The target was a LuxR family transcriptional regulator from Catenovulum, represented by a sequence that may be a single domain of the protein. Its site combined a largely helical face, mixing aliphatic and charged side chains, with loops at both ends of the chain. The binder was an antibody Fv, numbered here sequentially along each chain. All structures and binding effects described below were computed rather than measured.

Target sequence: MLKGLQLLTQREKQVVELILKGYSNKKIANILYVSERTIKFHCSNIYAKCEVGNRNQLFSLLSPSVRIVV

Starting design: VH: QVQLQETGGGLVQPGGSMKISCVTSGFFFIVYYMSWVRQSPGKGLEWVAEIQTEQRGYTTYYAPSVKGRFTVSRDDSQNMVYLQMNNLRAEDTGIYYCAQFDAYLQYYDYWGQGTTVTVSS VL: DIVLTQTPLTLPVSPGQRATISCRASQSLLYKGKNLLNWYQQKPGQPPKLLVHAASKLESGVPARFSGSGSGTDFTLTIHPVEPEDFATYYCQQVLSIPLTFGGGTKLEIK

Co-folded model of the target and the binder:
């Protein structure tokens, strides 16, 4: 799952960064100067490479809460 | 392709300070926790510090042996991790590794080659 | 702090034989159905290399002669058959709680 992140293109990494900031596909398209359709295409590839089904699953993969402090 | 390289080690006197750095490339740095792990002949492998991602508020954790003396930090724009070490003691001597922590699967995947810190008079 | 006790400290074996390395935790490492214990191999002059995570999950590219087993407090790394490149030091690690801790290591030596 996180190893699938090594397969991301530079553009796909940029899209992931903006997803993590909470931006919509429309906002990401505006920031990157591309169409919303192009962002949806990148998201589809990102989800496939990370083996997740949607944006919420991607966010959960990349923001885990893992520490038990005794 | 994946690279982690520690720099800044050397000889320092007890009570002194030192900052070591880790330059990373070839992986998506901003989604990984980063840690310092040290190794000495007398103590083996010892986890030292962890710094989490921006999404986790850059939360840090320290081993009890270094808490209050060491500060871990990261620069996501430069893909770098730092360890500021103050009030150094002889028991801080060792090889310091920078390591990439997969927080989802919970293991250290990639490690640097290490930088040696020697605390001696 | 969770203490990990590895036995033996030194394990002499001949190539072709079975090596069995034990790691015992001072408390259970089972959390939400996962045993949060990893195994690393370290050769002289090199950093540690991941072999096994979650007690039994073999890392990609690690030979099938390595296997991890155990649950709760008692864990085992098995190498069968031992190959010449396997002579190294092996460490277990718990990732359940802060501080993260390693076992003391087991040095696999040629007999």
């Amino acid at each position: 799952m996180l190893k699938g992140l090594q397969l991301l293109t530079q553009r796909e990494k940029q899209v992931v960064e903006l997803i993590l900031k909470g931006y919509s596909n429309k906002k990401i398209a505006n920031i990157l100067y591309v169409s919303e359709r192009t962002i949806k295409f990148h998201c589809s590839n990102i989800y496939a490479k990370c083996e997740v089904g949607n944006r919420n699953q991607l966010f959960s993969l990349l923001s885990p809460s893992v520490r038990i402090v005794v | 392709q994946v690279q982690l390289q520690e720099t800044g080690g050397g000889l320092v006197q007890p009570g002194g300070s030192m900052k070591i750095s880790c330059v990373t490339s070839g992986f998506f740095f901003i989604v990984y926790y980063m840690s310092w792990v040290r190794q000495s002949p007398g103590k083996g492998l010892e986890w030292v510090a962890e710094i989490q991602t921006e999404q986790r508020g850059y939360t840090t954790y320290y081993a009890p042996s270094v808490k209050g003396r060491f500060t871990v930090s990261r620069d996501d724009s430069q893909n770098m991790v730092y360890l500021q070490m103050n009030n150094l003691r002889a028991e801080d001597t060792g090889i310091y590794y920078c390591a990439q922590f997969d927080a989802y699967l919970q293991y250290y995947d990639y490690w640097g080659q290490g930088t040696t810190v020697t605390v001696s008079s | 702090d969770i203490v990990l006790t590895q036995t033996p400290l030194t394990l002499p074996v001949s190539p072709g034989q079975r090596a069995t390395i034990s790691c015992r935790a001072s408390q259970s490492l089972l959390y939400k159905g996962k045993n949060l214990l990893n195994w690393y191999q370290q050769k002289p002059g090199q950093p540690p290399k991941l072999l096994v995570h979650a007690a039994s999950k073999l890392e990609s590219g690690v030979p099938a002669r390595f296997s991890g087993s155990g649950s709760g407090t008692d864990f085992t790394l098995t190498i069968h058959p031992v190959e010449p490149e396997d002579f190294a030091t092996y460490y277990c690690q718990q990732v359940l709680s802060i501080p993260l801790t390693f076992g003391g290591g087991t040095k696999l030596e040629i007999k």

In the starting model, heavy-chain CDR-H1 lay against the helix carrying the target's Lys13, Val16 and Glu17, while CDR-H3 reached its Leu2 and Leu61. Residues from both antibody chains gathered around the target's Arg67 and Ile68.

The first candidate, with tyrosine in place of heavy-chain Ile30 and isoleucine in place of light-chain Leu96, was predicted to improve binding. Ile30, in CDR-H1, had rested against the target's Glu17; the longer tyrosine kept that contact and also reached Leu20, plausibly covering more of the helix with its ring. Light-chain position 96, in CDR-L3, only grazed the target's Ile68 with either side chain, and heavy-chain Tyr61 lost contact with the target's Val69. The tyrosine seemed the likelier contributor, although the pairing left this unproven. Both mutations were carried forward.

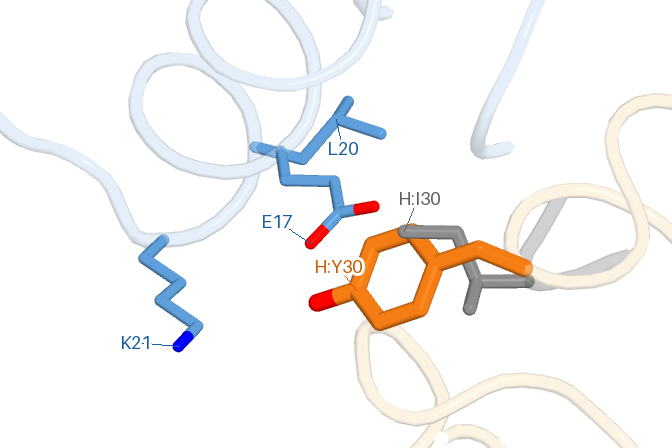
Tyrosine in place of heavy-chain Ile30 near the target's Glu17, Leu20 and Lys21, with the old side chain gray, the new one orange and target residues blue. Throughout, dashed lines are the polar contacts of just the one model drawn; the discussion ignores those that don't recur across predictions.

According to the structural model, leucine in place of heavy-chain Phe28 together with tyrosine in place of heavy-chain Phe101 greatly decreased binding. Phe28, in CDR-H1, had nestled among the target's Leu8, Lys13, Val16 and Glu17, and Phe101, in CDR-H3, had lain against its Arg67. The candidate could not be placed reliably on the target, so its new contacts were unknown. Either the lost ring or the added hydroxyl could have been responsible, and neither was kept.

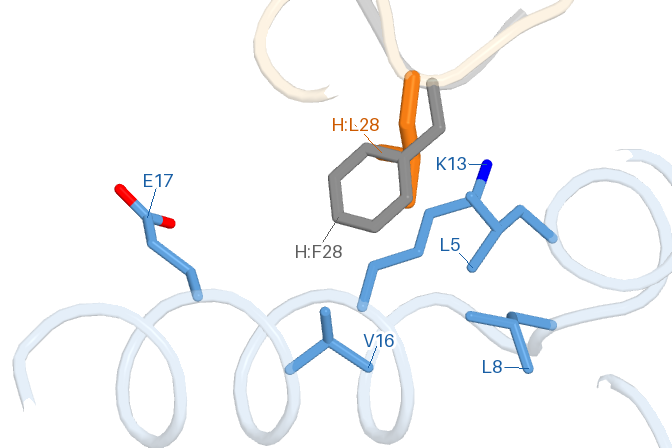
Leucine in place of heavy-chain Phe28, with the target's Leu5, Leu8, Lys13, Val16 and Glu17.

Compared with the best design so far, a candidate with leucine in place of heavy-chain Phe28 and arginine in place of heavy-chain Gln55 was predicted to be much weaker. Gln55, in CDR-H2, had touched the target's Leu20, a hydrophobic neighbor with little to offer a positive charge. Again no dependable binding arrangement emerged. The repeated leucine drew suspicion, but its effect could not be separated from that of the arginine.

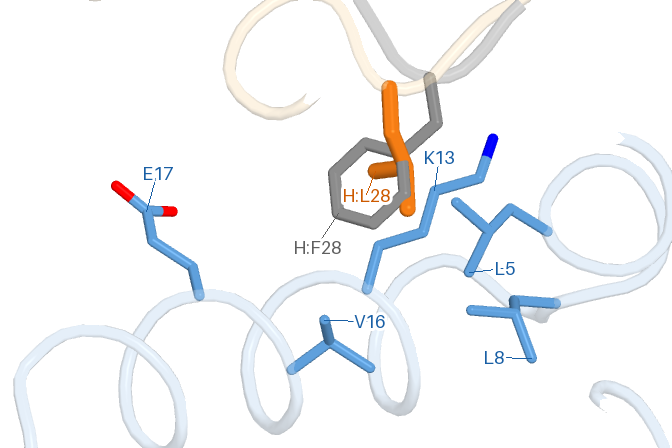
Leucine in place of heavy-chain Phe28, beside the target's Leu8, Lys13, Val16 and Glu17.

As far as predicted binding went, leucine in place of both heavy-chain Phe28 and Tyr30 was severely detrimental. The two rings had together covered the target from Leu8 to Leu20, and without them the model found no convincing placement. Leucine preserved hydrophobicity but offered a smaller, branched surface, suggesting that hydrophobicity alone was insufficient somewhere along this stretch. Both aromatic residues were retained.

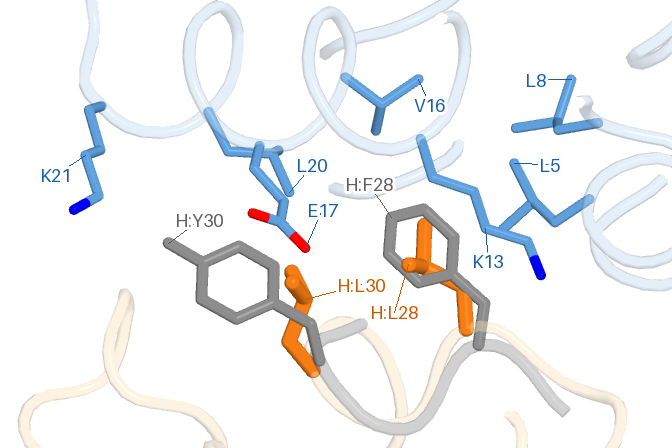
Leucine in place of heavy-chain Phe28 and Tyr30, with the target's Leu8, Lys13, Val16, Glu17 and Leu20.

With glutamine in place of heavy-chain Glu50 and tyrosine in place of heavy-chain Asp109, the modelled grip on the target loosened sharply. Glu50, in CDR-H2, had formed a salt bridge with the target's Arg67, which a neutral amide could not reproduce. Asp109, in CDR-H3, had made no consistent target contact, though a bulky ring there might have disturbed the loop. The structure of this complex was too uncertain to distinguish these explanations, and the pair was discarded.

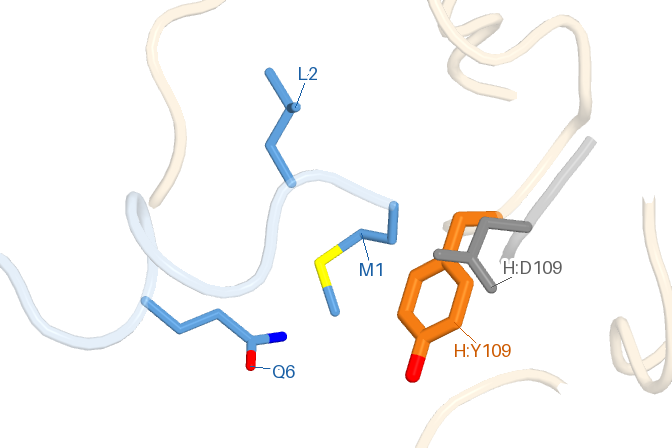
Tyrosine in place of heavy-chain Asp109, with the target's Met1, Leu2 and Gln6.

Next to the best design so far, the candidate with asparagine in place of heavy-chain Tyr110 was predicted to bind about equally well. This CDR-H3 tyrosine had merely brushed the target's Gln6, and asparagine made no lasting contact. Heavy-chain Tyr32 also lost touch with the target's Leu5. Both contacts therefore appeared peripheral, and the mutation was not adopted.

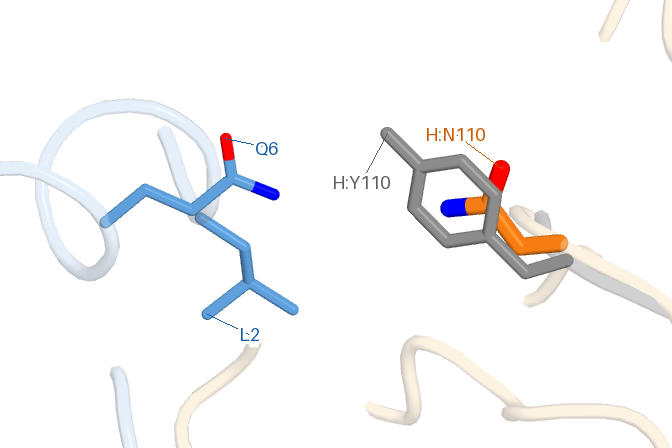
Asparagine in place of heavy-chain Tyr110, with the target's Leu2 and Gln6.

Tyrosine in place of light-chain Ile98 had essentially no effect on predicted binding. The CDR-L3 isoleucine had lain against the target's Arg67, and tyrosine extended that contact to Val69. Elsewhere, heavy-chain Tyr61 regained the target's Val69, heavy-chain Leu105 met its Met1, and light-chain Ile96 formed a backbone hydrogen bond with its Ile68. Why these additions brought no benefit was not evident from the contacts. Ile98 stayed.

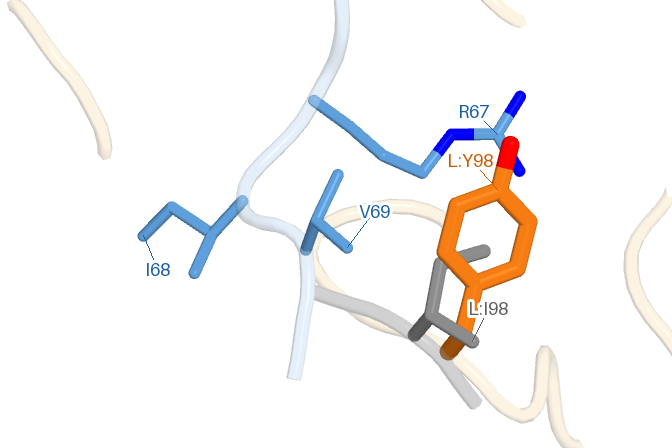
Tyrosine in place of light-chain Ile98, with the target's Arg67, Ile68 and Val69.

According to the structural model, tyrosine in place of heavy-chain Phe28 drastically decreased binding. The candidate differed by only a hydroxyl, yet it had no trustworthy placement on the target. The patch formed by the target's Leu8, Val16 and the flanking Lys13 and Glu17 may have lacked room for that group, or a partner to compensate for burying it. This isolated mutation showed that position 28 was sensitive in its own right, and phenylalanine remained.

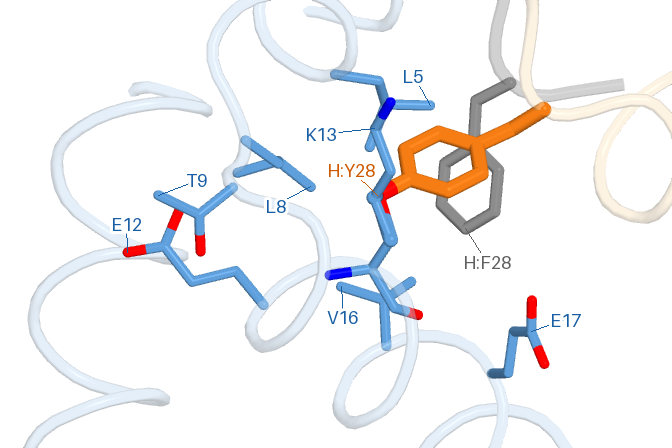
Tyrosine in place of heavy-chain Phe28, with the target's Leu8, Thr9, Glu12, Lys13, Val16 and Glu17.

Against the best design so far, glutamine in place of heavy-chain Tyr30 gave far weaker predicted binding. Tyrosine had spanned the target's Glu17 and Leu20, whereas the glutamine candidate could not be positioned with confidence. Since the starting isoleucine had supported a bound structure, a ring was not essential; more probably, a flexible polar side chain supplied too little nonpolar surface. Tyr30 was kept.

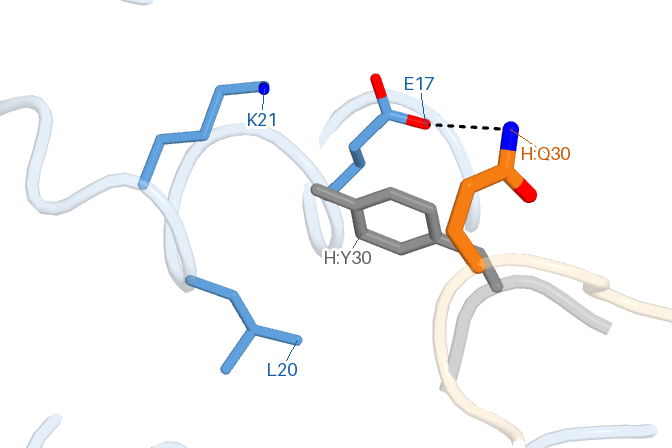
Glutamine in place of heavy-chain Tyr30, with the target's Glu17, Leu20 and Lys21.

For predicted binding, serine in place of heavy-chain Tyr32 was beneficial. This CDR-H1 tyrosine had contacted the target's Leu2 and Leu5, while serine only skimmed Met1. However, heavy-chain Glu54, in CDR-H2, gained a salt bridge with the target's Lys21. Removing the bulky ring may have let the antibody settle into a better overall fit, since serine itself added little contact. This candidate became the best design so far.

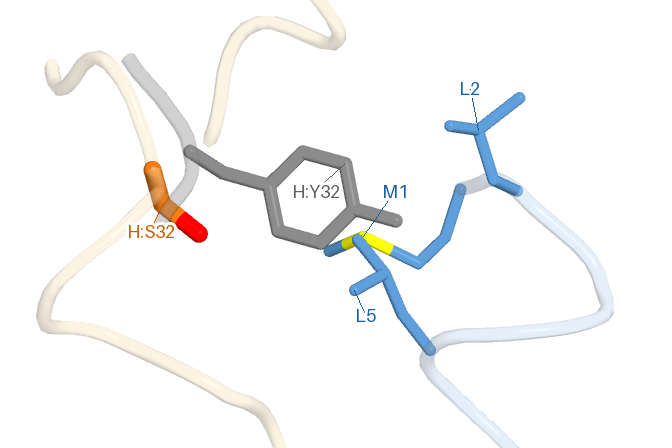
Serine in place of heavy-chain Tyr32, with the target's Met1, Leu2 and Leu5.

With histidine in place of heavy-chain Tyr30 and glycine in place of light-chain Ser97, the computed grip loosened greatly, and no credible complex was obtained. Histidine offered a smaller, more polar ring to the target's Glu17 and Leu20, so the result was consistent with that for glutamine. Ser97 had no persistent target contact, but glycine could have made CDR-L3 more flexible. The cause remained unresolved, and both mutations were dropped.

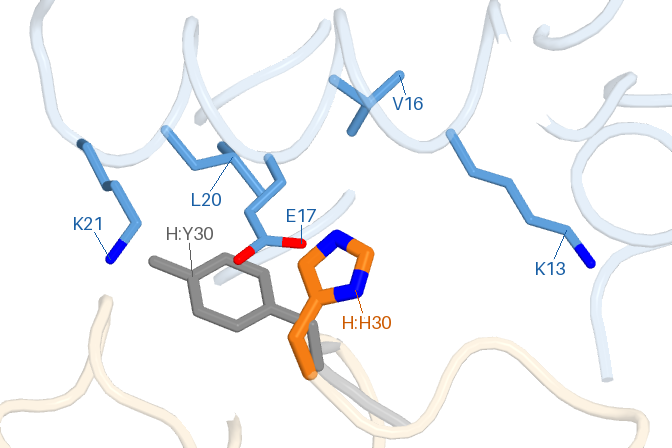
Histidine in place of heavy-chain Tyr30, laid onto the earlier design's pose, with the target's Lys13, Val16, Glu17, Leu20 and Lys21.

Next to the best design so far, the candidate with leucine in place of heavy-chain Asp102 was expected to bind far worse. The CDR-H3 aspartate had hydrogen-bonded to the backbone of the target's Met1, which a leucine side chain could not do. Leucine found no stable contact instead, the antibody shifted on the target, and heavy-chain Tyr33 lost the target's Val66. Asp102 thus appeared to help hold the binder in register, and it was retained.

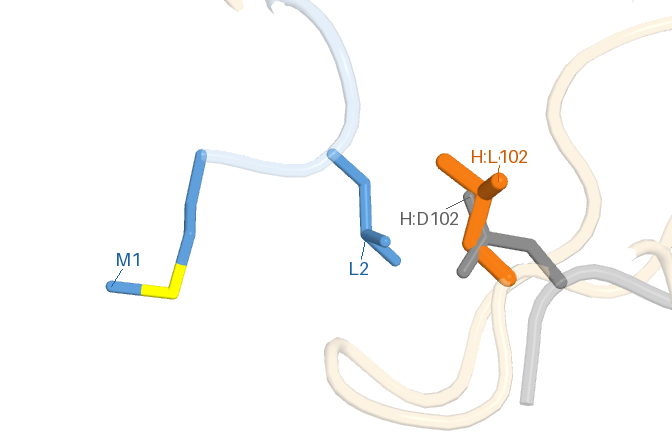
Leucine in place of heavy-chain Asp102, with the target's Met1 and Leu2.

Phenylalanine in place of heavy-chain Tyr33 had no appreciable effect on modelled binding. This CDR-H1 position lost its hydrogen bond to the backbone of the target's Pro64 but kept its ring against Val66, while heavy-chain Phe27 gained contact with the target's Met1. The hydrogen bond was apparently dispensable, perhaps because water could replace it or the new contact compensated. The tyrosine stayed.

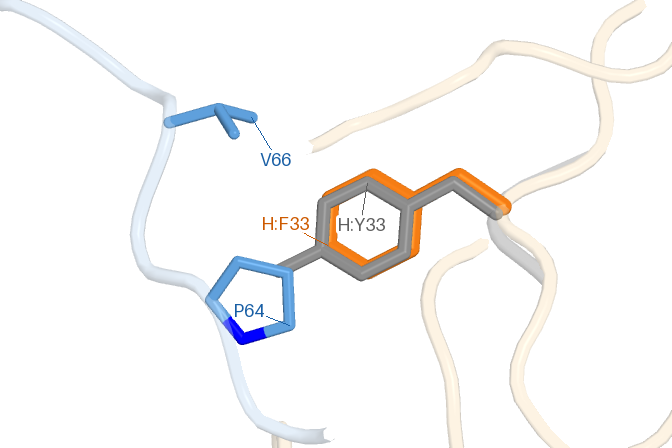
Phenylalanine in place of heavy-chain Tyr33, with the target's Pro64 and Val66.

According to the structural model, glutamate in place of heavy-chain Gln52 left binding largely unaffected. The CDR-H2 glutamine had no regular target contact, and glutamate made only a glancing one with the target's Arg67. Opposite charges lying nearby, without a salt bridge, seemed to offer little, and the mutation was set aside.

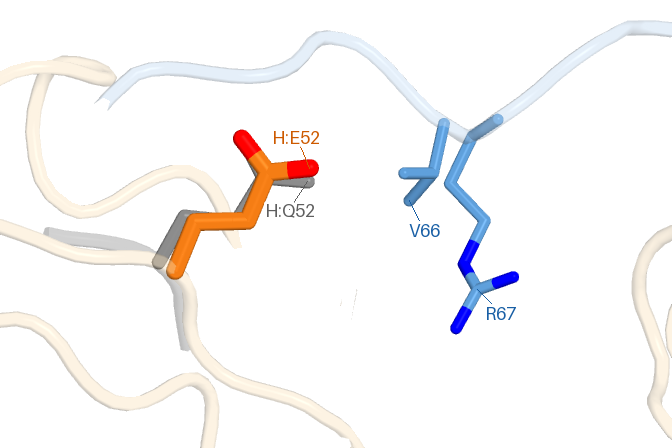
Glutamate in place of heavy-chain Gln52, with the target's Val66 and Arg67.

Compared with the best design so far, leucine in place of light-chain Ile96 was predicted to be roughly equivalent. Isoleucine had by then no consistent target contact, and the restored leucine just grazed the target's Ile68. This reversion, although made in a later background, supported heavy-chain Tyr30 as the source of the first candidate's gain. Ile96 remained in the design.

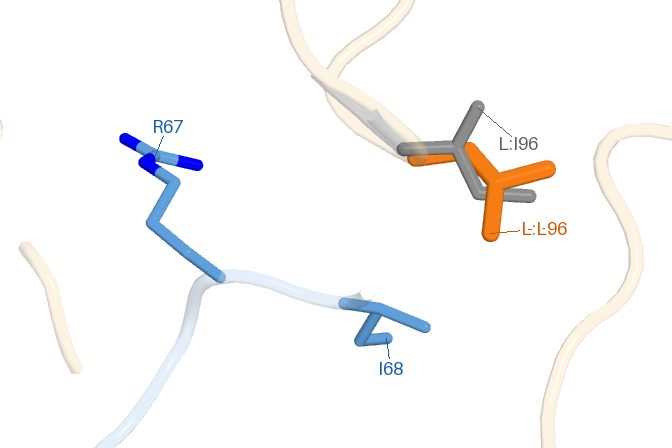
Leucine in place of light-chain Ile96, with the target's Arg67 and Ile68.

As far as computed binding went, histidine in place of heavy-chain Tyr104 was beneficial. In the preceding best design, this CDR-H3 tyrosine had rested against the target's Leu2. Histidine kept that contact, added Leu61 and Pro64, and hydrogen-bonded to the backbone of Leu61; heavy-chain Phe27 also met the target's Met1. The compact ring probably fitted more closely between the ends of the target chain, presenting a nitrogen to the backbone. The mutation was carried forward.

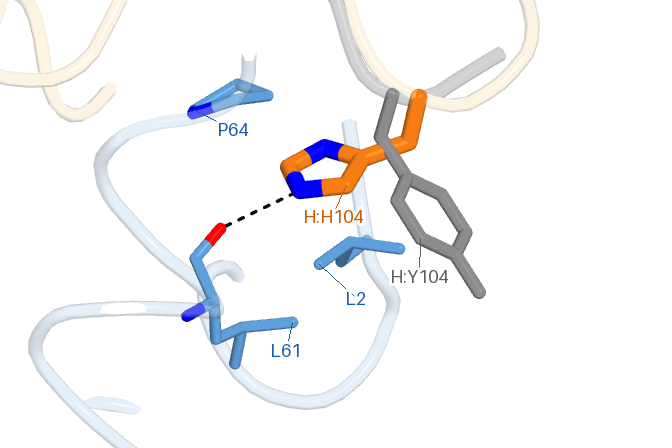
Histidine in place of heavy-chain Tyr104, with the target's Leu2, Leu61 and Pro64.

With histidine in place of heavy-chain Phe28, the predicted grip loosened severely. Phenylalanine had sat against the target's Leu8, Lys13 and Val16, and its replacement left the model without a reliable complex. Taken with the tyrosine and leucine candidates, this suggested that the patch favored a ring that was both flat and wholly nonpolar. Phe28 was preserved.

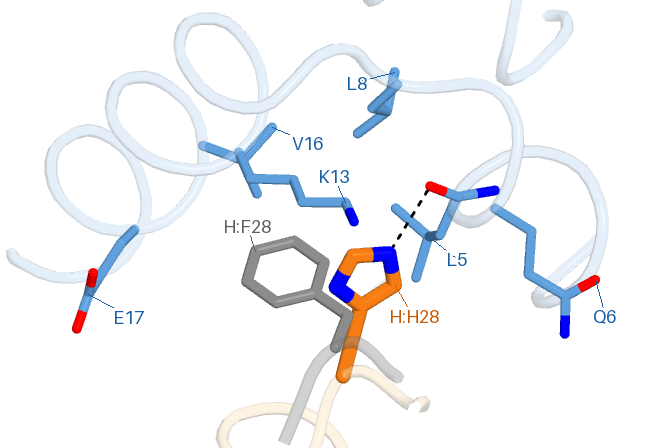
Histidine in place of heavy-chain Phe28, with the target's Leu5, Gln6, Leu8, Lys13, Val16 and Glu17.

The best design overall carried heavy-chain Tyr30, Ser32 and His104 and light-chain Ile96. It was predicted to bind far better than the starting design, and its interface was modelled with confidence.

Final design: VH: QVQLQETGGGLVQPGGSMKISCVTSGFFFYVSYMSWVRQSPGKGLEWVAEIQTEQRGYTTYYAPSVKGRFTVSRDDSQNMVYLQMNNLRAEDTGIYYCAQFDAHLQYYDYWGQGTTVTVSS VL: DIVLTQTPLTLPVSPGQRATISCRASQSLLYKGKNLLNWYQQKPGQPPKLLVHAASKLESGVPARFSGSGSGTDFTLTIHPVEPEDFATYYCQQVISIPLTFGGGTKLEIK

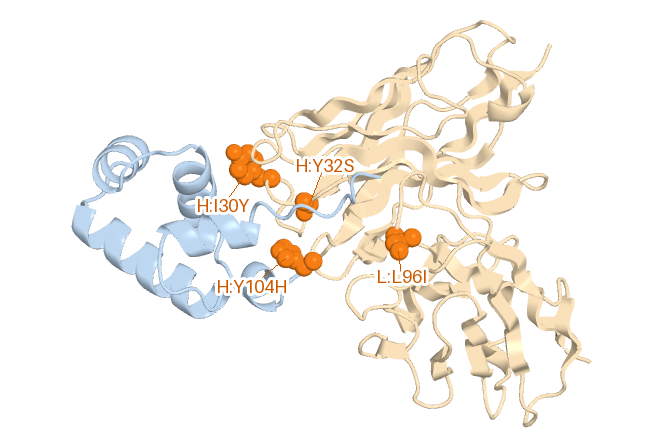
The whole final complex, with the target pale blue, the binder pale orange and side chains that differ from the start shown as orange spheres.

Taken together, the predictions favored a binder that covered the target's helical face with phenylalanine at heavy-chain position 28, against Leu8, Lys13 and Val16, and tyrosine at position 30, across Glu17 and Leu20. They also favored a small residue at heavy-chain position 32, aspartate at 102 to engage the backbone of the target's Met1, and histidine at 104 to engage that of its Leu61. Salt bridges from heavy-chain Glu50 and Glu54 to the target's Arg67 and Lys21 seemed worth preserving, although neither was tested alone. The mutations to avoid were replacements of heavy-chain Phe28, even conservative ones, smaller polar residues at heavy-chain position 30, and a nonpolar residue in place of heavy-chain Asp102. Heavy-chain positions 33, 52 and 110 and light-chain positions 96 and 98 tolerated the mutations tried, but offered no predicted gain.